# Tuning a nanobody against an HPr domain-containing protein

The target was an HPr domain-containing protein from Actinomycetes, possibly a single domain of it.

Target sequence: MTHTYTHTVVVTDPVGLHARPIGQIVSLVKAEGVEVTLRRPGGPDVSAASALRLLAMKVKTGEEIAVVVEALDSETATRVALEIDSYINQG

Starting nanobody, numbered sequentially along the chain: QLQLVESGGGLVQAGGSLRLSCTASGSTRLMGWFRQGPGKEREFVAVIISGSGITYYVDSVKGRFTISRDNAKNTLYLQMNSLKSEDTAVYYCAALDKSESPGAFYWGKGTRVTVSS

Folding the sequences together gives this model.
Amino acid sequence: MTHTYTHTVVVTDPVGLHARPIGQIVSLVKAEGVEVTLRRPGGPDVSAASALRLLAMKVKTGEEIAVVVEALDSETATRVALEIDSYINQG
Amino acid sequence: QLQLVESGGGLVQAGGSLRLSCTASGSTRLMGWFRQGPGKEREFVAVIISGSGITYYVDSVKGRFTISRDNAKNTLYLQMNSLKSEDTAVYYCAALDKSESPGAFYWGKGTRVTVSS
């Protein structure tokens, strides 16, 4: 039994979604052992466990992306989604 | 260990307002509010991402609640306007420690909000 949480992130980093936040995302996903998918509007679902696939998305500043987290409880799913947002938008 | 101290809860009539505060003992990656109503699971209310300042809200409070932060005081606020009876809950401050990755939520003790009709 799992909980799925979908969080929409607006990318504010002037470089877009780049290698540093991607590395942090991949490390988080591996450490938590949860299923995480990122998606651009109209684009394919991309596993957040693959740095190369995330880099290939070429997400740009101002884009909205969906962060979909599947976890055993809703607080974990929410925390992971928000933590990913915090890496993408580190300021 | 990150510590969070809330204040500002109380009894208020429907349509009224309250302002909650939460002071953190250290740097955060994000800070937010969750609430637990009678007989319900704890639910997300609002969050501010510390680095970007971007805010997110659960749909049921959009337009009525405003989350903000005073960086100099390391204090998070929740301005709650147009309160409804369904907003009655214990409100918990939550945060992720900036130095932890992956993190875990740190929680305050909670502050009780009761909205009477």

All structures and outcomes here were computed, with a prediction rather than an experiment deciding each verdict.

## The contacts around the target's Asp85 and Arg79

Trial 1 made Y56F+S101D. The binder's Tyr56 lay against target His7 and hydrogen-bonded to Asp85, while its Ser101 hydrogen-bonded to target Tyr87. Predicted binding was far weaker than for the starting design, and no reliable pose emerged. Phenylalanine lacks the hydroxyl that could bond to Asp85, a plausible cost, though the two changes could not be separated.

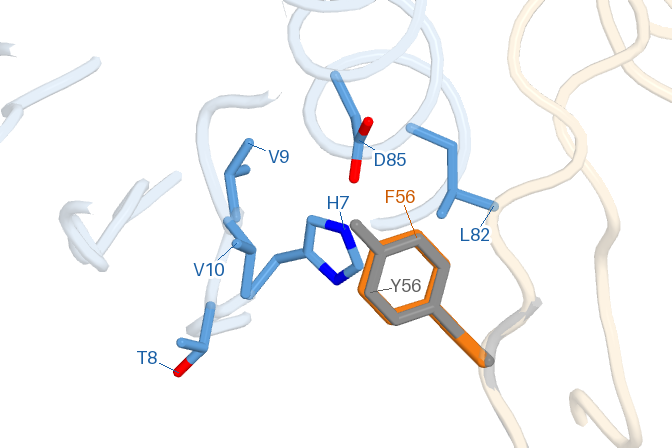
Y56F laid onto the earlier pose near target His7 and Asp85, with the old side chain gray, the new one orange and target residues blue. Here and below, any dashes link polar atoms that lie close in one sampled model; the discussion ignores those that don't recur across predictions.

Trial 2, S52Q+F105D, replaced a serine resting on target Asn89 and a phenylalanine lying against target Arg79. It scored far below the start and could not be placed with confidence. Aspartate might seem a natural partner for arginine, but Arg79 may be better served by a broad ring against its side.

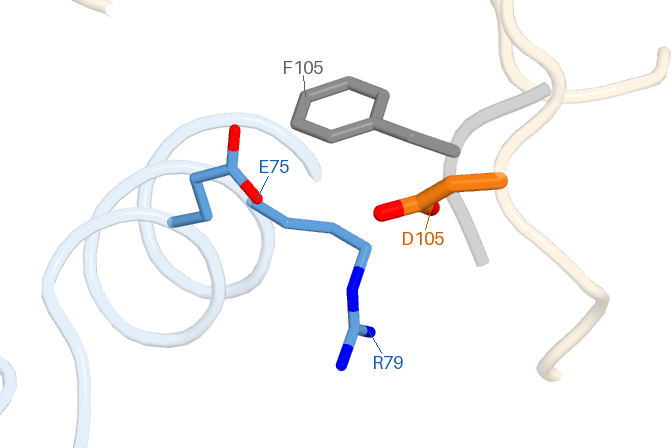
F105D laid onto the earlier pose beside target Glu75 and Arg79.

Trial 3 tried I49N+Y56T. The binder's Ile49 covered target Asp85 and Ser86, next to the bond between its Tyr56 and Asp85. The pair was predicted to be deleterious. Asn49 found a hydrogen bond to the target's Asn89 backbone, but Thr56 only grazed His7, Thr8 and Asp85. Threonine has a hydroxyl but probably lacked tyrosine's reach.

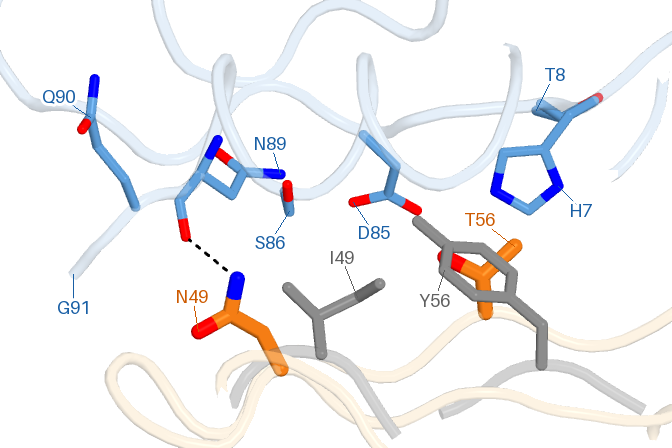
Y56T and I49N with target His7, Asp85, Ser86 and Asn89.

In trial 4, S52F+Y56T+F105I altered the binder's contacts with target Asn89, with His7 and Asp85, and with Arg79, respectively. The variant was predicted to bind far more weakly than the start. Phe52 spread across target Asn89, Gln90 and Gly91, and Ile105 met Thr78, Arg79 and Leu82. That wider coverage apparently could not offset the losses, which included the Asp85 hydrogen bond and the salt bridge from binder Arg42 to target Glu75.

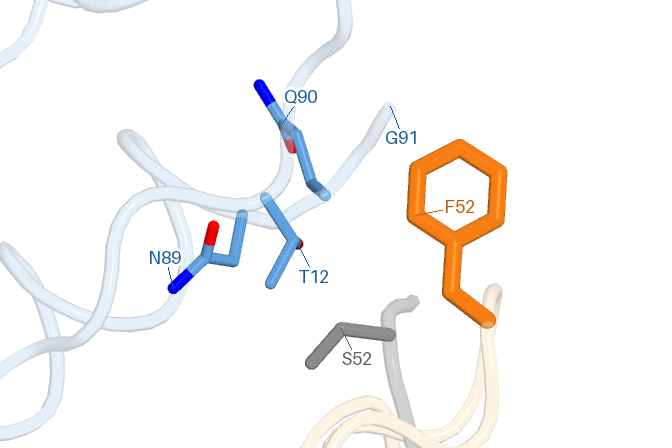
S52F beside target Asn89, Gln90 and Gly91.

## Around the target's Tyr87 and C-terminal tail

Trial 5 combined R29N+V47M+G51L. The binder's Arg29 leaned on target Ser86 and Tyr87, Val47 sat on Leu82, and Gly51 skimmed the target's tail. Predicted binding was weaker, so the start remained the best design so far. Met47 reached target Asp85 as well as Leu82, but Asn29 and Leu51 made only glancing contact, and binder Gly103 lost its backbone hydrogen bond to target Glu83. Looser packing along this helix may explain the drop.

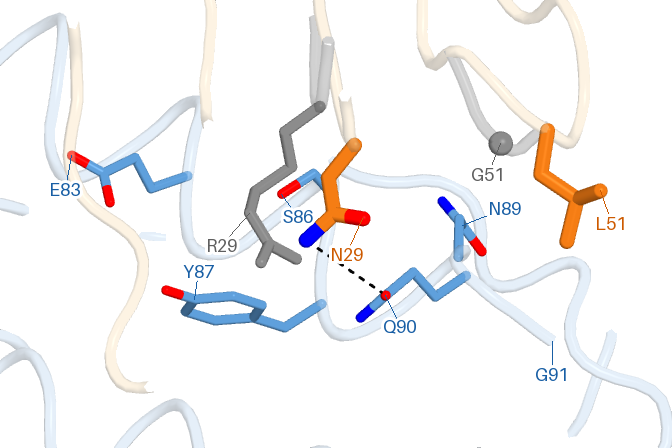
R29N and G51L with target Ser86, Tyr87 and Gln90.

Trial 6 made S52Q+S101F+A104E. On the binder, Ser52 touched target Asn89, Ser101 bonded to Tyr87, and Ala104 brushed Arg79. The combination was predicted to be beneficial and became the best design so far. Phe101 traded the hydrogen bond for packing against target Ser27, Leu28 and Tyr87, while Gln52 and Glu104 hardly engaged the target. A ring could suit that partly hydrophobic patch, but no single change could claim the gain.

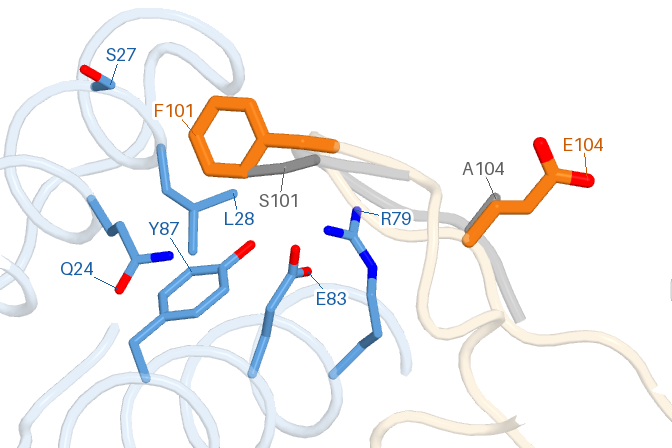
S101F and A104E with target Ser27, Leu28, Arg79 and Tyr87.

Building on that design, trial 7 introduced R29Y+F105D, replacing the arginine on target Ser86 and Tyr87 and the ring on Arg79. Predicted binding was much weaker, with no dependable pose to inspect. F105D had now appeared in two large drops with different partners, casting suspicion on the loss of the ring.

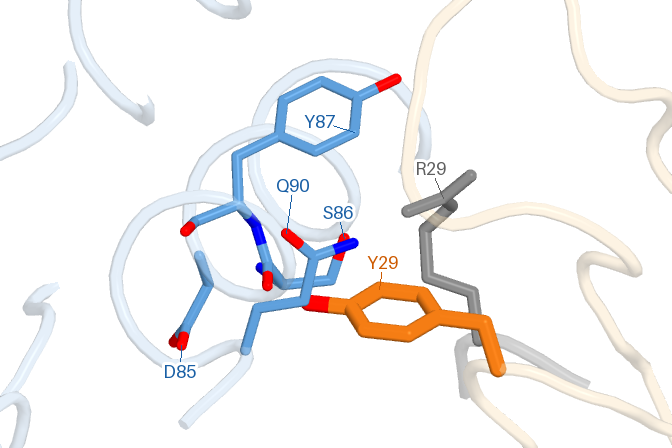
R29Y laid onto the earlier pose near target Ser86 and Tyr87.

Trial 8 was Q52Y+P102I. The binder's Gln52 grazed target Thr12, Asn89 and Gly91, and its Pro102 rested on Leu28 and Ala31. This variant scored below the best design so far. Tyr52 packed more fully, extending to target Asp13 and Pro14, and Ile102 kept proline's partners, but binder Phe101 slipped from Leu28 toward Gln24. Proline's rigidity may have helped hold that binder loop in place.

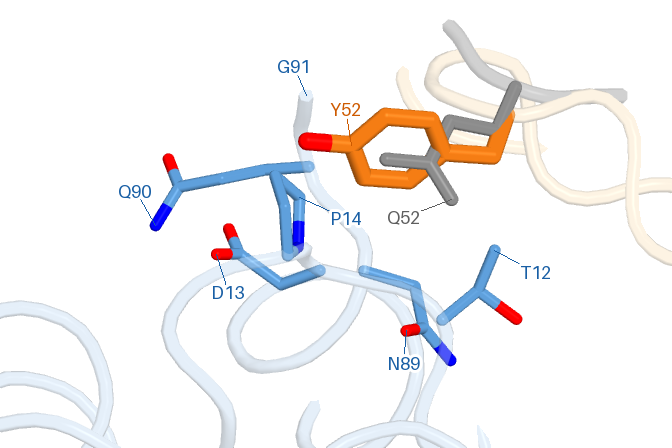
Q52Y among target Thr12, Asp13, Pro14, Asn89 and Gly91.

Trial 9, D97S+F101D, changed an aspartate with no lasting target contact and the ring lying on target Ser27, Leu28 and Tyr87. It was predicted to be neutral and was not carried forward. The pose shifted, and Asp101 formed a salt bridge with target Arg20 and a hydrogen bond with Gln24, while Ser97 stayed uninvolved. Those gains may have been cancelled as binder Arg29 approached the like-charged Arg20.

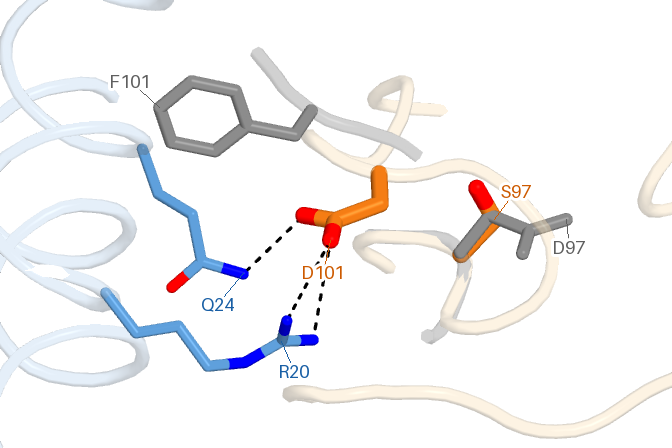
F101D and D97S near target Arg20 and Gln24, with the old binder laid onto the new pose.

## The target's first strand and the loops beside it

In trial 10, Y56T+F105K replaced the binder's rings on target His7 and Asp85 and on Arg79. The pair was predicted to be strongly deleterious, and its placement was uncertain. Threonine probably fell short of Asp85 again, while lysine would have brought a positive charge next to Arg79.

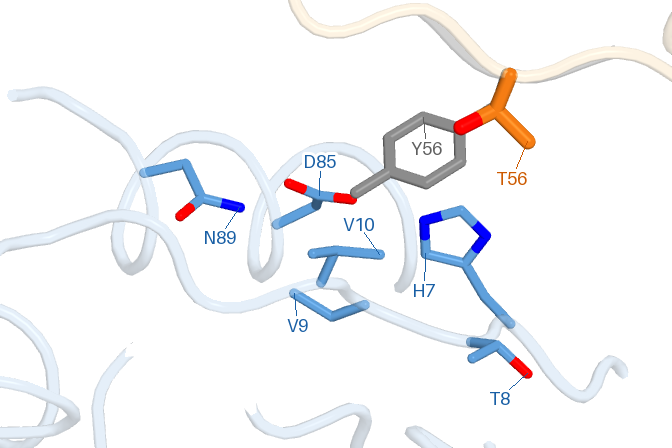
Y56T laid onto the earlier pose near target His7, Thr8 and Asp85.

Trial 11 made Q52S+I54T. The binder's Gln52 lightly touched target Thr12, Asn89 and Gly91, while its Ile54 lay against Thr12 and Asn89. Predicted binding was stronger, and both changes were kept. The restored Ser52 settled on Asn89, and Thr54 had no persistent target contact. Small polar residues may suit this edge, though the contacts did not clearly explain the gain.

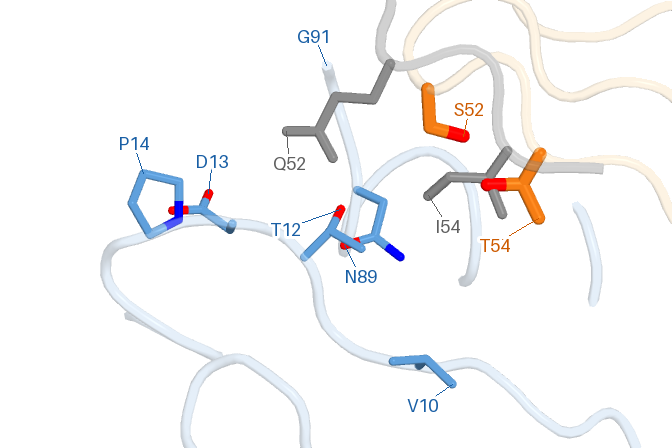
Q52S and I54T with target Thr12, Asn89 and Gly91.

## Along the target's last helix

Trial 12 tested S52L+G103Y+E104Y. The binder's Ser52 sat on target Asn89, the Gly103 backbone hydrogen-bonded to Arg79 and Glu83, and Glu104 skimmed Arg79. The result scored far below the best design so far and gave no trustworthy pose. Glycine lets a backbone approach closely, so tyrosine at 103 may have pushed the loop off the helix.

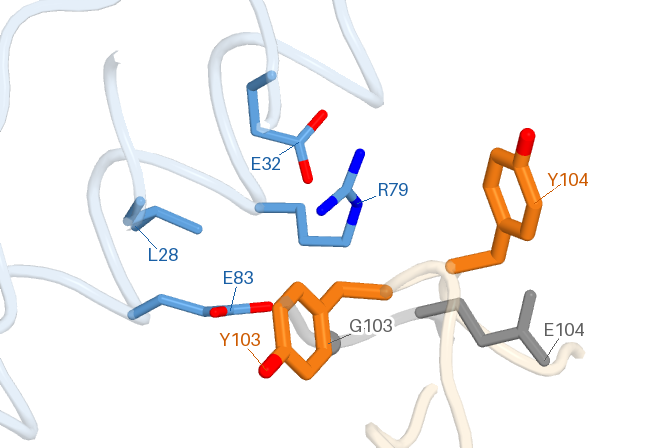
G103Y and E104Y near target Leu28, Glu32, Arg79 and Glu83.

Trial 13, R29S+V47L, altered the residues lying on target Ser86 and Tyr87 and on Leu82. The variant was predicted to bind more weakly. Leu47 still met Leu82, but Ser29 scarcely reached Ser86, and binder Trp107 lost contact with target Glu75. As with asparagine earlier, a short side chain at 29 probably left the end of the helix poorly covered.

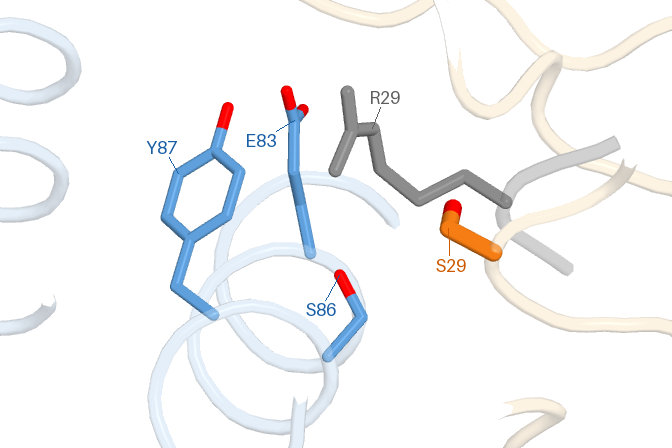
R29S beside target Glu83, Ser86 and Tyr87.

Trial 14 brought I49L+Y56H+G103A. The binder's Ile49 covered target Asp85 and Ser86, Tyr56 engaged His7 and Asp85, and Gly103 bonded to Arg79 and Glu83. Predicted binding was far weaker. Leu49 kept the same partners and His56 hydrogen-bonded to both His7 and Asp85, but Ala103 retained only the Arg79 bond, and binder Phe101 left target Tyr87. Even a methyl group at 103 may have disturbed the loop, although the other changes could have contributed.

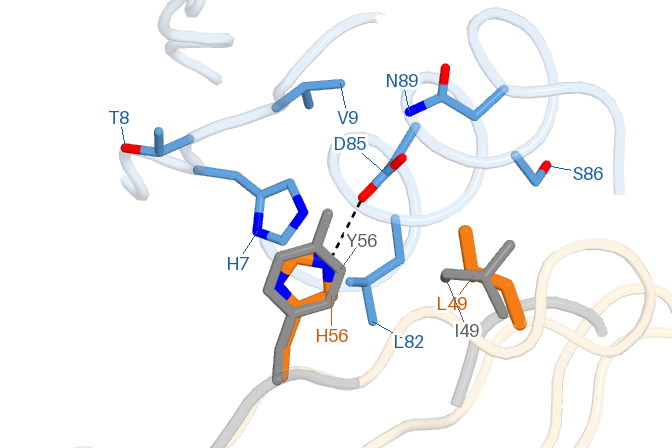
Y56H and I49L with target His7, Asp85 and Ser86.

## The binder's CDR3 loop and the helices it faces

Trial 15 made F101S+E104P. The binder's Phe101 lay across target Ser27, Leu28 and Tyr87, and its Glu104 brushed Arg79. This variant was predicted to bind more tightly and became the best design so far. Ser101 touched Tyr87, and Pro104 had no regular target contact. Binder Arg29 gained a hydrogen bond to target Gln90, and binder Phe34 reached Glu75 and Arg79, although Gly103 lost its Arg79 bond. Proline may have stiffened the loop in a useful shape, but it was not tested alone.

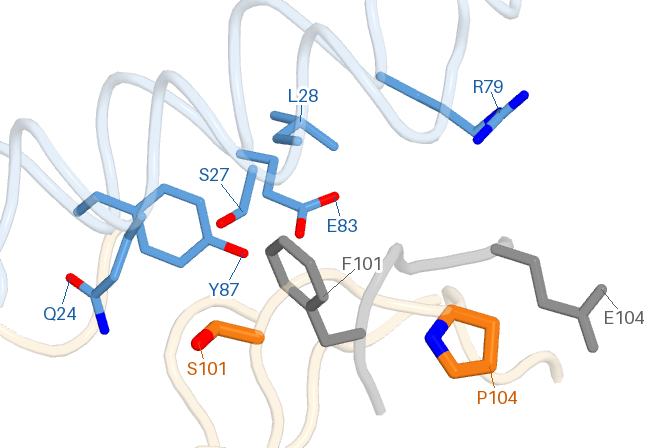
F101S and E104P with target Ser27, Leu28, Arg79 and Tyr87.

In trial 16, R29H+F105Y changed the arginine contacting target Tyr87 and Gln90 and the ring on Arg79. The pair was predicted to be highly deleterious. His29 hydrogen-bonded to target Ser86 and Tyr105 to the Arg79 backbone, but binder Gly103 lost its bond to Glu83 and Ser101 left Tyr87. The new hydrogen bonds seemingly came at the expense of the loop's fit.

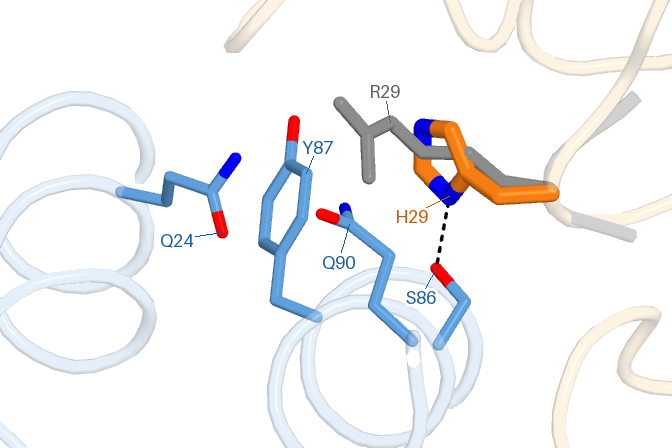
R29H near target Ser86, Tyr87 and Gln90.

Trial 17 tried S52T+P102F. The binder's Ser52 now shared a backbone-to-backbone hydrogen bond with target Asn89, and its Pro102 rested on Leu28. The design scored far below the best so far. Thr52 touched Asn89 without that bond, Phe102 spread over target Ser27, Leu28 and Ala31, and binder Arg29 left Tyr87 and Gln90 for a salt bridge with Glu83. Lost hydrogen bonds and a less constrained loop may have outweighed the extra packing.

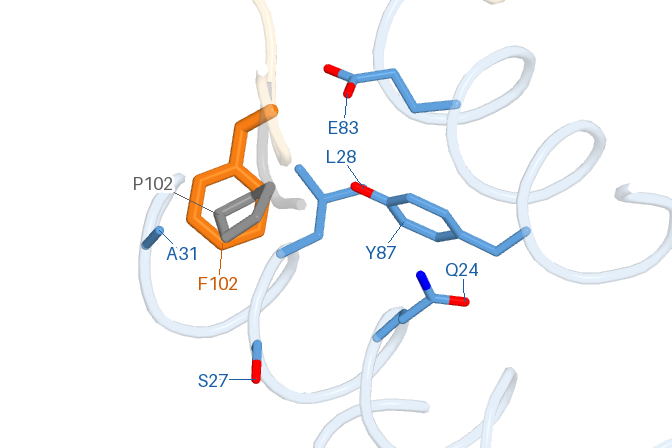
P102F against target Ser27, Leu28 and Ala31.

Trial 18, L96G+S101D+P102L, replaced residues touching target Glu83, Tyr87 and Leu28, respectively. Predicted binding was much weaker, and the pose was too uncertain to interpret. Removing a leucine, adding a charge and losing a proline could together have unsettled the loop.

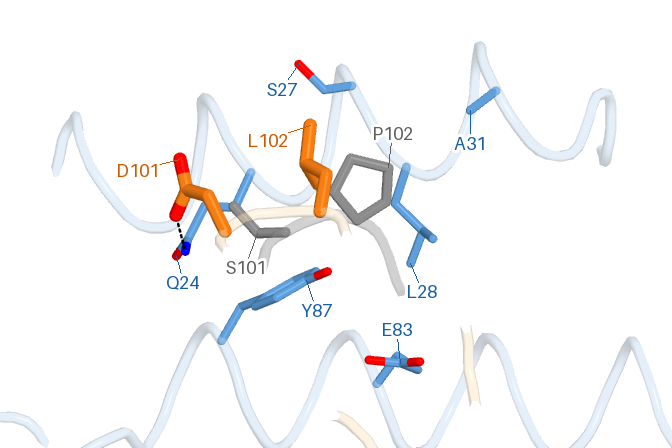
P102L and S101D laid onto the earlier pose near target Leu28 and Tyr87.

## The whole interface

The best design overall came from trial 15 and scored far above the start. Because positions 52 and 101 had returned to serine, its only net changes were I54T+A104P, neither in steady contact with the target.

Final sequence: QLQLVESGGGLVQAGGSLRLSCTASGSTRLMGWFRQGPGKEREFVAVIISGSGTTYYVDSVKGRFTISRDNAKNTLYLQMNSLKSEDTAVYYCAALDKSESPGPFYWGKGTRVTVSS

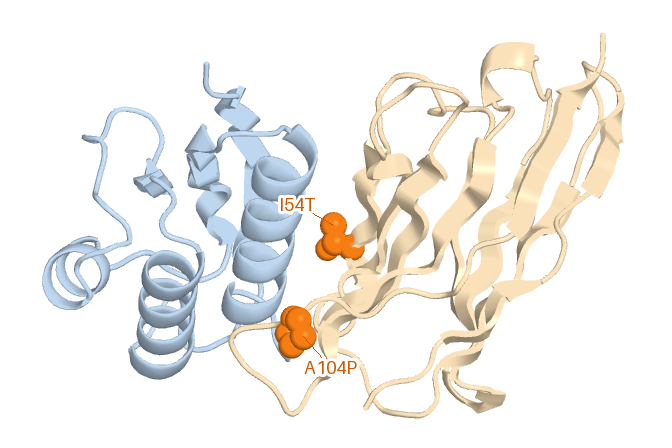
The final complex, with the target pale blue, the binder pale orange, and the I54T and A104P side chains as orange spheres.

The predictions favored a binder that covers the target's last helix with aromatic and hydrophobic side chains: Phe34, Phe105 and Trp107 around target Arg79, Leu30, Phe44 and Val47 on Leu82, Leu96 on Glu83, and Ile49 on Asp85 and Ser86. Polar links framed this patch, from binder Arg42 to target Glu75, Tyr56 to Asp85, and the long Arg29 to Gln90. They also favored compact residues in the binder's loops: Ser52 beside target Asn89, Pro102 on Leu28, and Gly103 with its backbone bonded to Glu83. Positions 101 and 104 allowed more variety.

The predictions argued against replacing the binder's Arg29, Tyr56, Pro102, Gly103 or Phe105. Every variant that did so scored lower, though always with other changes alongside. Large hydrophobic residues at 52 also appeared only in lower-scoring designs, even when they added contacts. For this target, the predictions favored preserving the rings and the close backbone fit over adding bulk at the edges.